Student: The target is ferritin, with this sequence: MTVEEIFSTLTNHMLEGIMMHEQFISYYDFLGLCGYSKDHEKHFNEEAASYRRIYHYYITTYNKLLPQSKFPQPNVIPSSWLQYTRQEVDMKTKQNAVEQGLDKWVKWERSTYDLYQQLYAELISLDKFYDAEEIKCLIYDVKLELADAEQFQLNKISMNYDMTDIIH

The starting design is an 80-residue minibinder: QSRRERRREARQEAYQAFQELYQIFHQQLSEILDRYDDDDDGDDDDDDDEEFADELDDVFQQFLQQYLQALRQLLRELRR

Tutor: All structures and binding effects here are computed estimates that only experiments could confirm.

Student: In the first round, does the binder gain or lose affinity with Tyr15→His/Arg72→Tyr/Arg79→Ala?

Tutor: It is predicted to lose affinity. On the binder's first helix, His15 keeps the tyrosine's contact with target Gln73 but loses Val76. On the second, Tyr72 gives up a salt bridge to target Glu22, and Ala79 loses a hydrogen bond to the backbone of target Ser26 and most of its contact with Phe30. Any of these could contribute, and the starting design remains the running best.

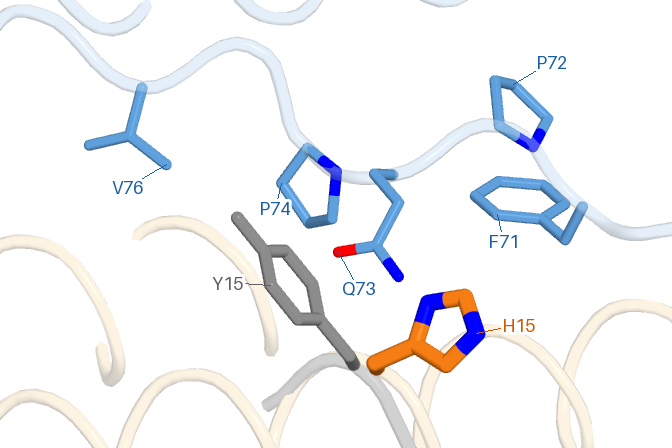
Tyr15→His near target Gln73 and Val76, with the old side chain gray, the new one orange and target residues blue. The close-ups each come from a single predicted structure, whose polar contacts are dashed; the text goes by what most predictions agree on, which may be fewer bonds.

Student: Does Leu29→Glu/Phe60→Tyr/Leu75→Phe favour or disfavour binding?

Tutor: It strongly disfavours predicted binding, and no reliable complex emerges. In the running best, binder Leu29 lies against target Tyr55, Ile59 and Leu65, Phe60 sits along the target helix from Tyr51 to Ile59, and Leu75 meets target Gln23. Putting a charge into the first of these greasy patches is plausibly costly, though the other substitutions may share the blame.

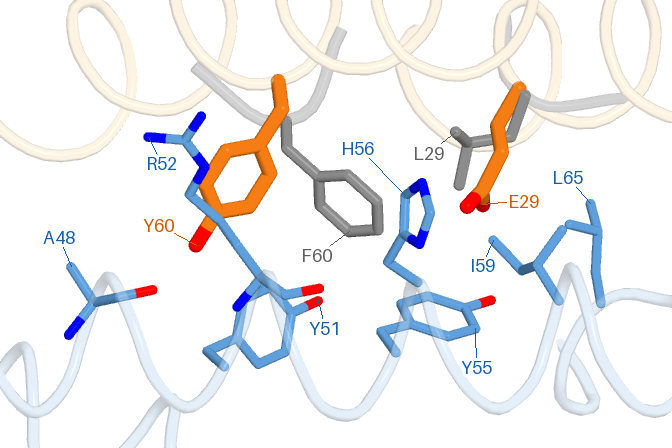
Phe60→Tyr and Leu29→Glu, laid onto the earlier pose, near target Tyr51, Tyr55, Ile59 and Leu65.

Student: Does Tyr22→Asn/Phe60→Asp/Leu71→Phe reduce affinity?

Tutor: Yes, predicted affinity falls sharply, leaving no trustworthy pose. The binder loses the Tyr22 ring that rests on target Phe71, and gains bulk where Leu71 meets target Met19 and Glu22. Aspartate at 60 also replaces a broad nonpolar face with a small charged group, a likely penalty.

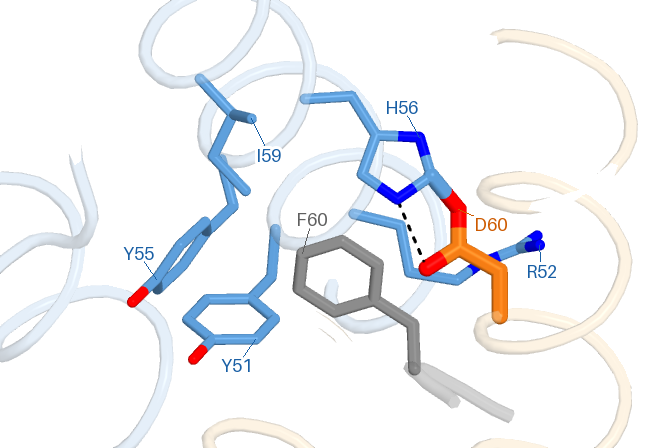
Phe60→Asp beside target Tyr51, Arg52, Tyr55, His56 and Ile59.

Student: Is affinity gained or lost with Arg7→His/Leu75→Tyr?

Tutor: Neither; predicted affinity is about conserved. Binder His7 leans on target Leu82, which the arginine only grazed. Tyr75 adds a hydrogen bond to the leucine's existing partner, target Gln23, and reaches Ser26 and Ile77. The extra contacts bring no clear benefit, so neither substitution is kept.

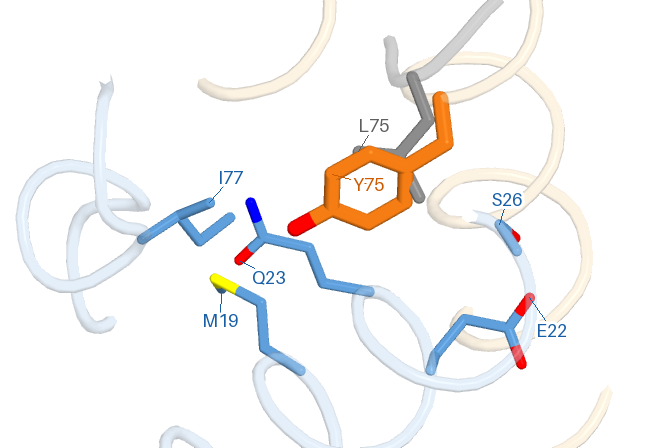
Leu75→Tyr near target Gln23, Ser26 and Ile77.

Student: How does Tyr15→Phe/Phe52→Thr affect binding?

Tutor: It disfavours binding in the prediction. Binder Phe15, like the earlier histidine, holds target Gln73 but lets go of Val76. On the second helix, Phe52 lay against target Thr60, whereas the short threonine finds no lasting partner. Reduced nonpolar coverage at either position could explain the decline.

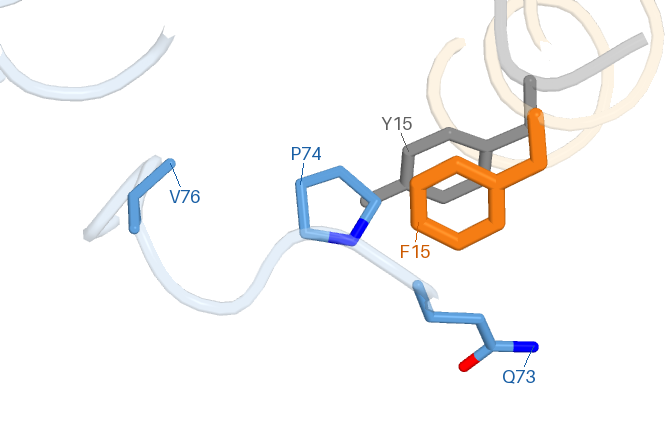
Tyr15→Phe near target Gln73, Pro74 and Val76.

Student: Does Phe25→Tyr/Ala53→Phe lower affinity?

Tutor: No, predicted affinity stays much as it is. Binder Tyr25 trades the phenylalanine's packing against target Tyr51 and Tyr55 for a hydrogen bond to Tyr51. Phe53 covers target His56 and Thr60, where alanine merely brushed His56. Gains and losses may cancel, and the running best is unchanged.

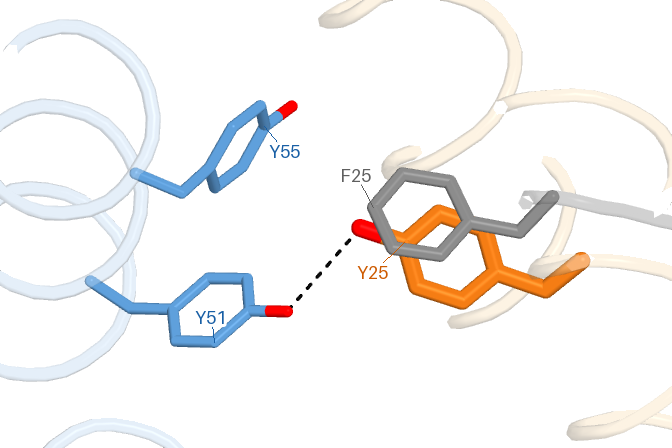
Phe25→Tyr beside target Tyr51 and Tyr55.

Student: Would the Arg11→His/Asp57→Val/Leu64→His variant gain or lose affinity?

Tutor: It is expected to lose a great deal, and its placement on the target becomes uncertain. Binder Arg11 only skims target Ile77, as Asp57 does Arg52 and His56, but Leu64 sits firmly against target Tyr51 and Arg52. A polar ring replacing that leucine is a reasonable suspect, although it is not tested alone.

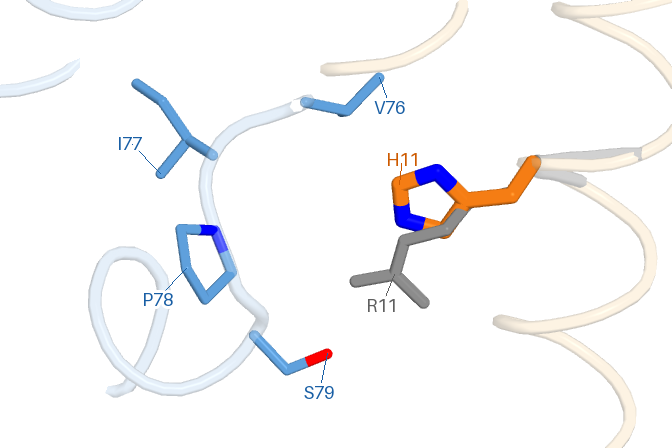
Arg11→His, laid onto the earlier pose, near target Val76, Ile77, Pro78 and Ser79.

Student: Is Asp57→Ala/Tyr67→Arg favourable or unfavourable?

Tutor: It is computed to be very unfavourable, with no dependable binding arrangement. Binder Tyr67 nestles among target Ile18, Met19 and Phe71 and hydrogen bonds to the backbone of Leu15. Arginine would bring a charge into that hydrophobic hollow. Still, Asp57 is replaced in this round and the last, so it may matter more than its light contacts suggest.

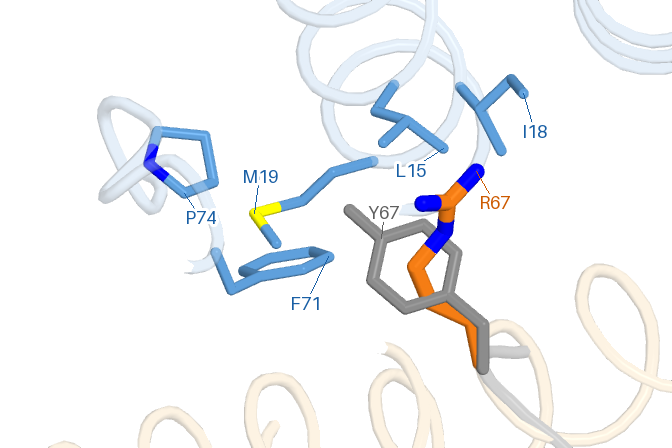
Tyr67→Arg, laid onto the earlier pose, near target Leu15, Ile18, Met19 and Phe71.

Student: Does Arg11→Ala/Leu29→Trp weaken binding?

Tutor: Yes, severely, according to the prediction, which cannot settle on a complex. Tryptophan is hydrophobic but may be too large for binder Leu29's place among target Tyr55, Ile59 and Leu65. Together with the glutamate variant, this hints that both size and polarity matter there. Losing Arg11, lightly engaged as it is, could also contribute.

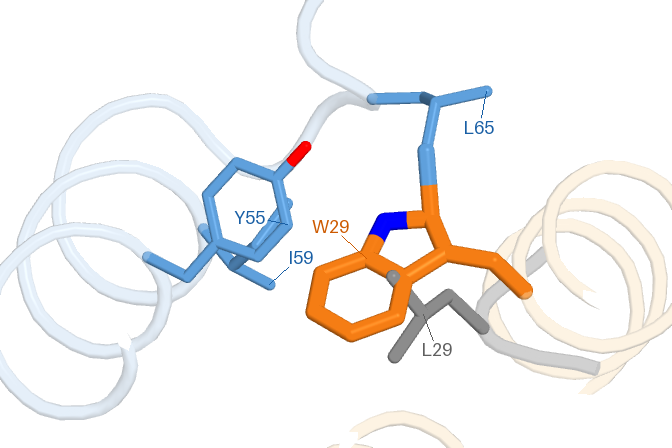
Leu29→Trp beside target Tyr55, Ile59 and Leu65.

Student: Does affinity rise or fall with Ser30→Val/Leu71→Tyr?

Tutor: Neither; modelled affinity is roughly conserved. Binder Val30 makes fuller contact with target Leu65 than serine does. Tyr71 keeps target Glu22 but exchanges Met19 for Gln23. A ring can evidently fit at binder position 71, but the pair is not carried forward.

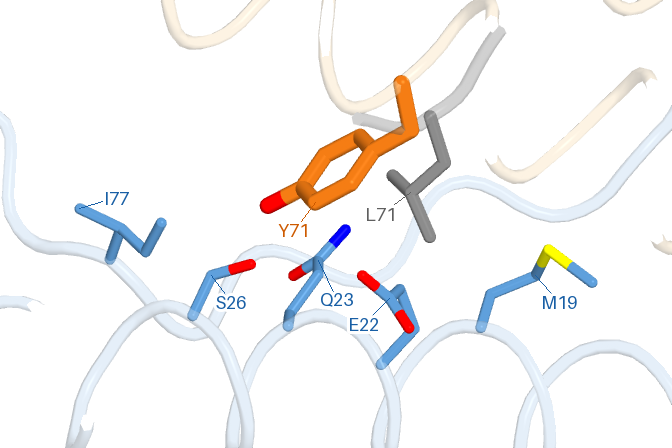
Leu71→Tyr near target Met19, Glu22 and Gln23.

Student: Does His26→Pro/Leu33→Ile/Arg79→Met help or hinder binding?

Tutor: It greatly hinders predicted binding, and no convincing pose remains. In the running best, binder His26 hydrogen bonds to target Tyr55 and touches Gln68, Leu33 meets target Lys64 and Leu65, and Arg79 bonds to the backbone of target Ser26. Methionine cannot make that last bond. Proline, lacking a backbone NH, may also distort the binder's first helix.

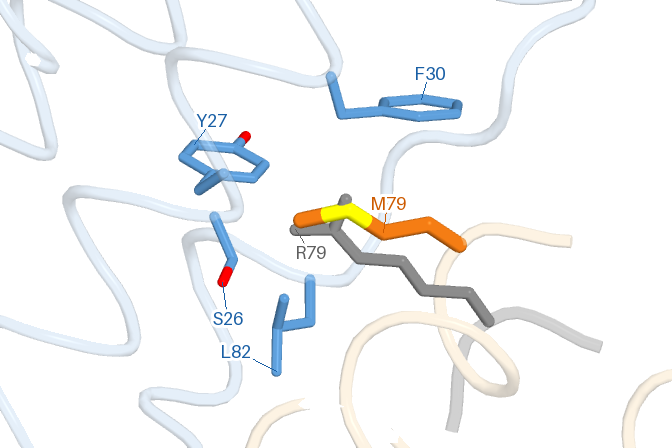
Arg79→Met near target Ser26, Tyr27, Phe30 and Leu82.

Student: Does Phe18→Gly/Leu75→Met reduce affinity?

Tutor: No, computed affinity is left about as it is. Binder Gly18 surrenders nearly all the ring's contact with target Met19 and Phe71, while Met75 moves from target Gln23 to Ser26. Binder Arg3 and Arg7 gain hydrogen bonds to the target backbone at Gln83 and Leu82, perhaps compensating. Phe18 looks dispensable, but the running best stands.

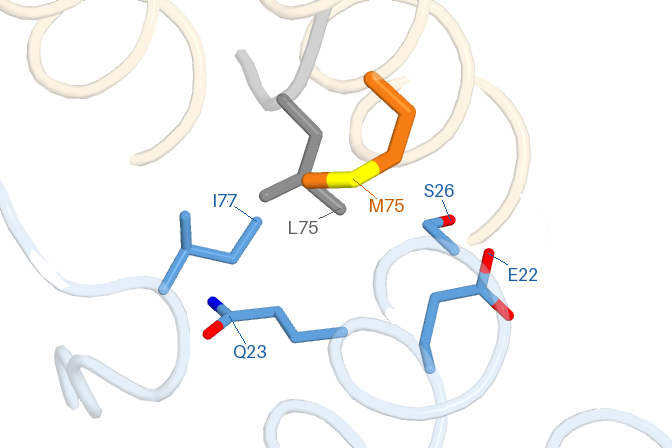
Leu75→Met near target Gln23, Ser26 and Ile77.

Student: Does the binder gain or lose affinity with Phe60→His/Leu75→Ile?

Tutor: It loses predicted affinity. Binder His60 retains target Arg52 and Tyr55 but drops Tyr51, His56 and Ile59. Ile75 keeps target Gln23 and adds Ser26. Since position 75 accepts tyrosine and methionine in other variants, the smaller, more polar ring at 60 is the likelier cause. Every variant replacing Phe60 so far fares worse, though always with other substitutions.

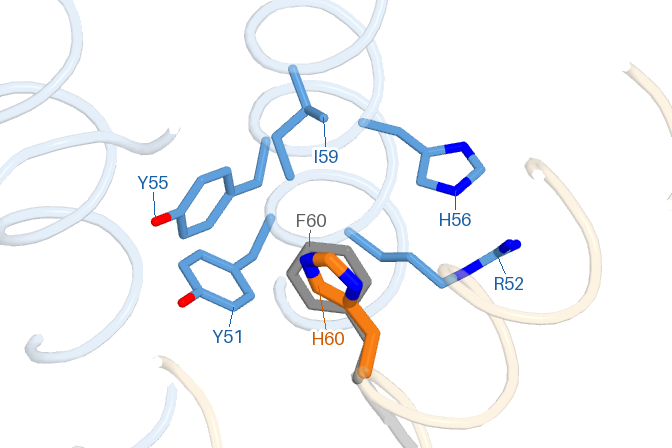
Phe60→His beside target Tyr51, Arg52, Tyr55, His56 and Ile59.

Student: Does Leu33→Phe/Ala53→Phe favour or disfavour binding?

Tutor: It favours predicted binding and becomes the running best. Binder Phe33 keeps the leucine's contacts with the target loop at Lys64 and Leu65 and extends to Asn63. Phe53 covers target His56 and Ile59, a surface alanine hardly reached. The binder also repositions, bringing its Phe52 against target Ile59 and Leu56 against Tyr55, while its His26 loses the hydrogen bond to Tyr55. Added nonpolar coverage plausibly helps. Phe53 brought no gain alongside Tyr25, however, so neither new ring can take sole credit.

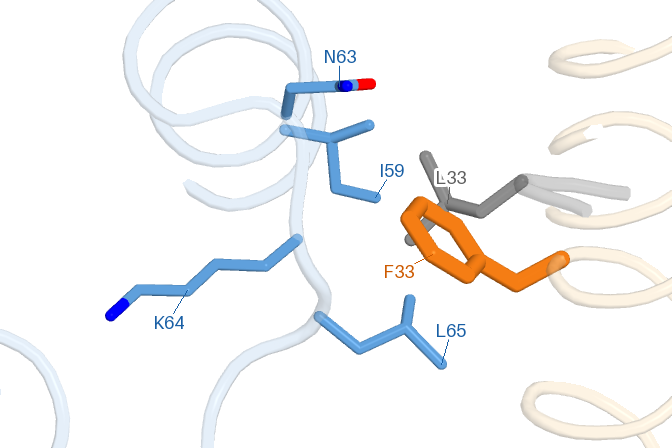
Leu33→Phe near target Ile59, Asn63, Lys64 and Leu65.

Student: With both rings carried forward, does Leu56→Val/Gln61→Lys/Tyr67→Gln lower affinity?

Tutor: Yes, predicted affinity drops, and the binder moves again. Its shorter Val56 no longer reaches target Tyr55, and Lys61 loses the glutamine's faint contact with target Arg52, a like charge. Gln67 still meets target Met19 and adds Phe71, but presumably fills that hydrophobic site less well than tyrosine. The running best holds.

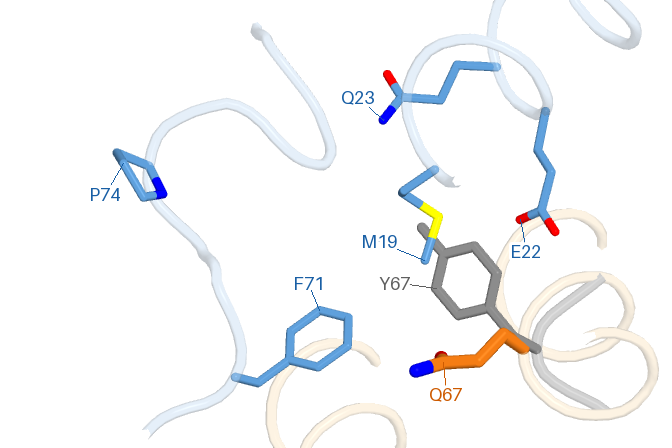
Tyr67→Gln near target Met19, Gln23 and Phe71.

Student: Is affinity gained or lost with Asp49→Arg/Leu75→Met?

Tutor: Neither; it is predicted to stay about level. Binder Arg49 hydrogen bonds to target Thr60, where aspartate had no steady partner. Met75 keeps the leucine's contact in this pose, target Phe30, and adds Ser26 and Tyr27. Again a longer contact list brings no clear advantage, and the pair is set aside.

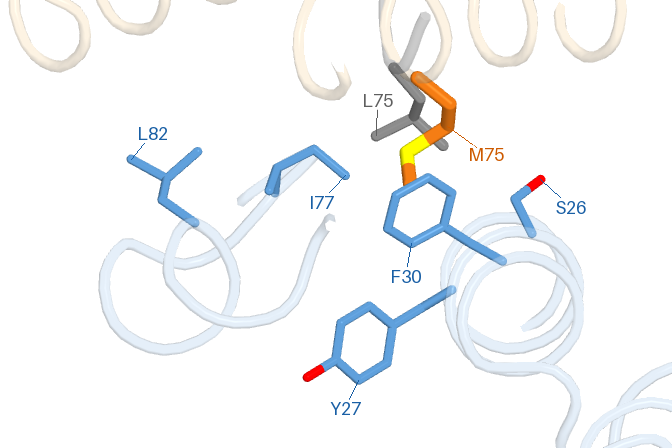
Leu75→Met near target Ser26, Tyr27 and Phe30.

Student: Does Phe18→Gly/Gln19→Asp/Asp49→Arg help or hinder binding?

Tutor: It helps predicted binding and becomes the running best. Binder Gly18 largely releases target Phe71, and Asp19 exchanges the glutamine's contact with that ring for a hydrogen bond to target Gln73. Arg49 only brushes target Thr60. Further along the first helix, binder Arg7 engages target Leu82 and the Tyr84 backbone, and Arg11 bonds to target Asn75. Smaller side chains may let this helix settle against the target's loop. Gly18 and Arg49 each appeared in neutral variants, which points toward Asp19 or the combination without proving either.

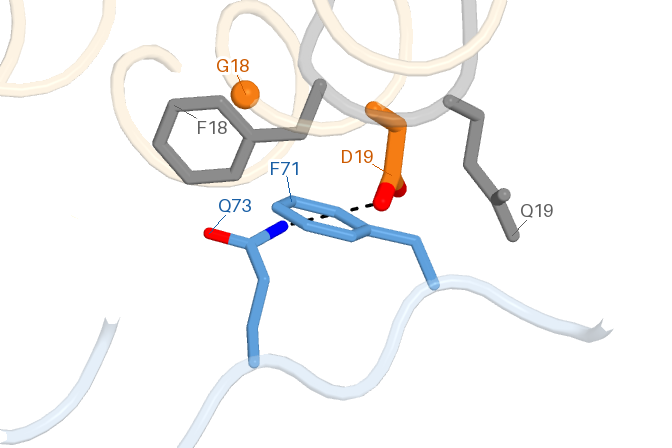
Gln19→Asp and Phe18→Gly beside target Phe71 and Gln73.

Student: Which design is best overall?

Tutor: This last one, with Phe18→Gly/Gln19→Asp/Leu33→Phe/Asp49→Arg/Ala53→Phe. It is predicted to bind far better than the start, through a confidently modelled interface. Its sequence is: QSRRERRREARQEAYQAGDELYQIFHQQLSEIFDRYDDDDDGDDDDDDREEFFDELDDVFQQFLQQYLQALRQLLRELRR

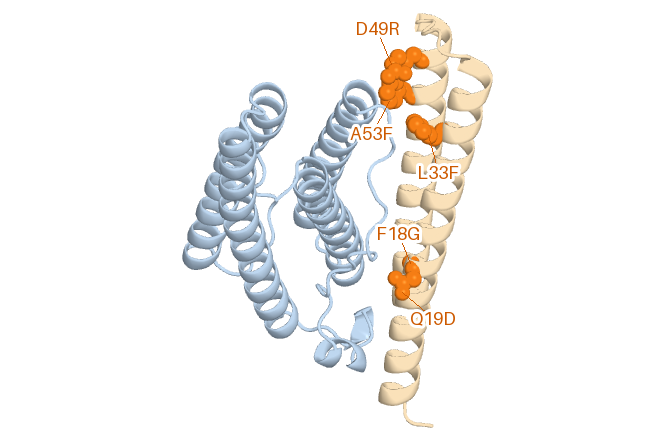
The final complex, with the target pale blue, the binder pale orange and side chains that differ from the start as orange spheres.

Student: So what does this target want from a binder?

Tutor: The predictions favour an aromatic, largely hydrophobic core. Binder Phe60 covers target Ala48, Tyr51, Arg52 and Tyr55, while Tyr67 lies against target Met19 and Phe71 and hydrogen bonds to Gln23 and Gln73. Binder Phe63 and Leu64 fill in between. At one end, they favour phenylalanines at binder positions 33, 52 and 53, with Leu56 alongside, covering the target from Tyr55 to Leu65.

Along the first helix, they favour keeping Tyr15, with small residues at 18 and 19 and hydrogen-bonding partners for the target's loops: binder Asp19 for Gln73, Arg11 for Asn75, and Arg3 and Arg7 for the backbone around Gln83. Binder positions 71 and 75 appear more permissive.

They disfavour polar or charged replacements at binder positions 60, 64 and 67, charge or great bulk at 29, shorter side chains at 52 and 56, and proline within a helix. These warnings are inferences from combined substitutions, and extra contacts alone do not assure stronger predicted binding.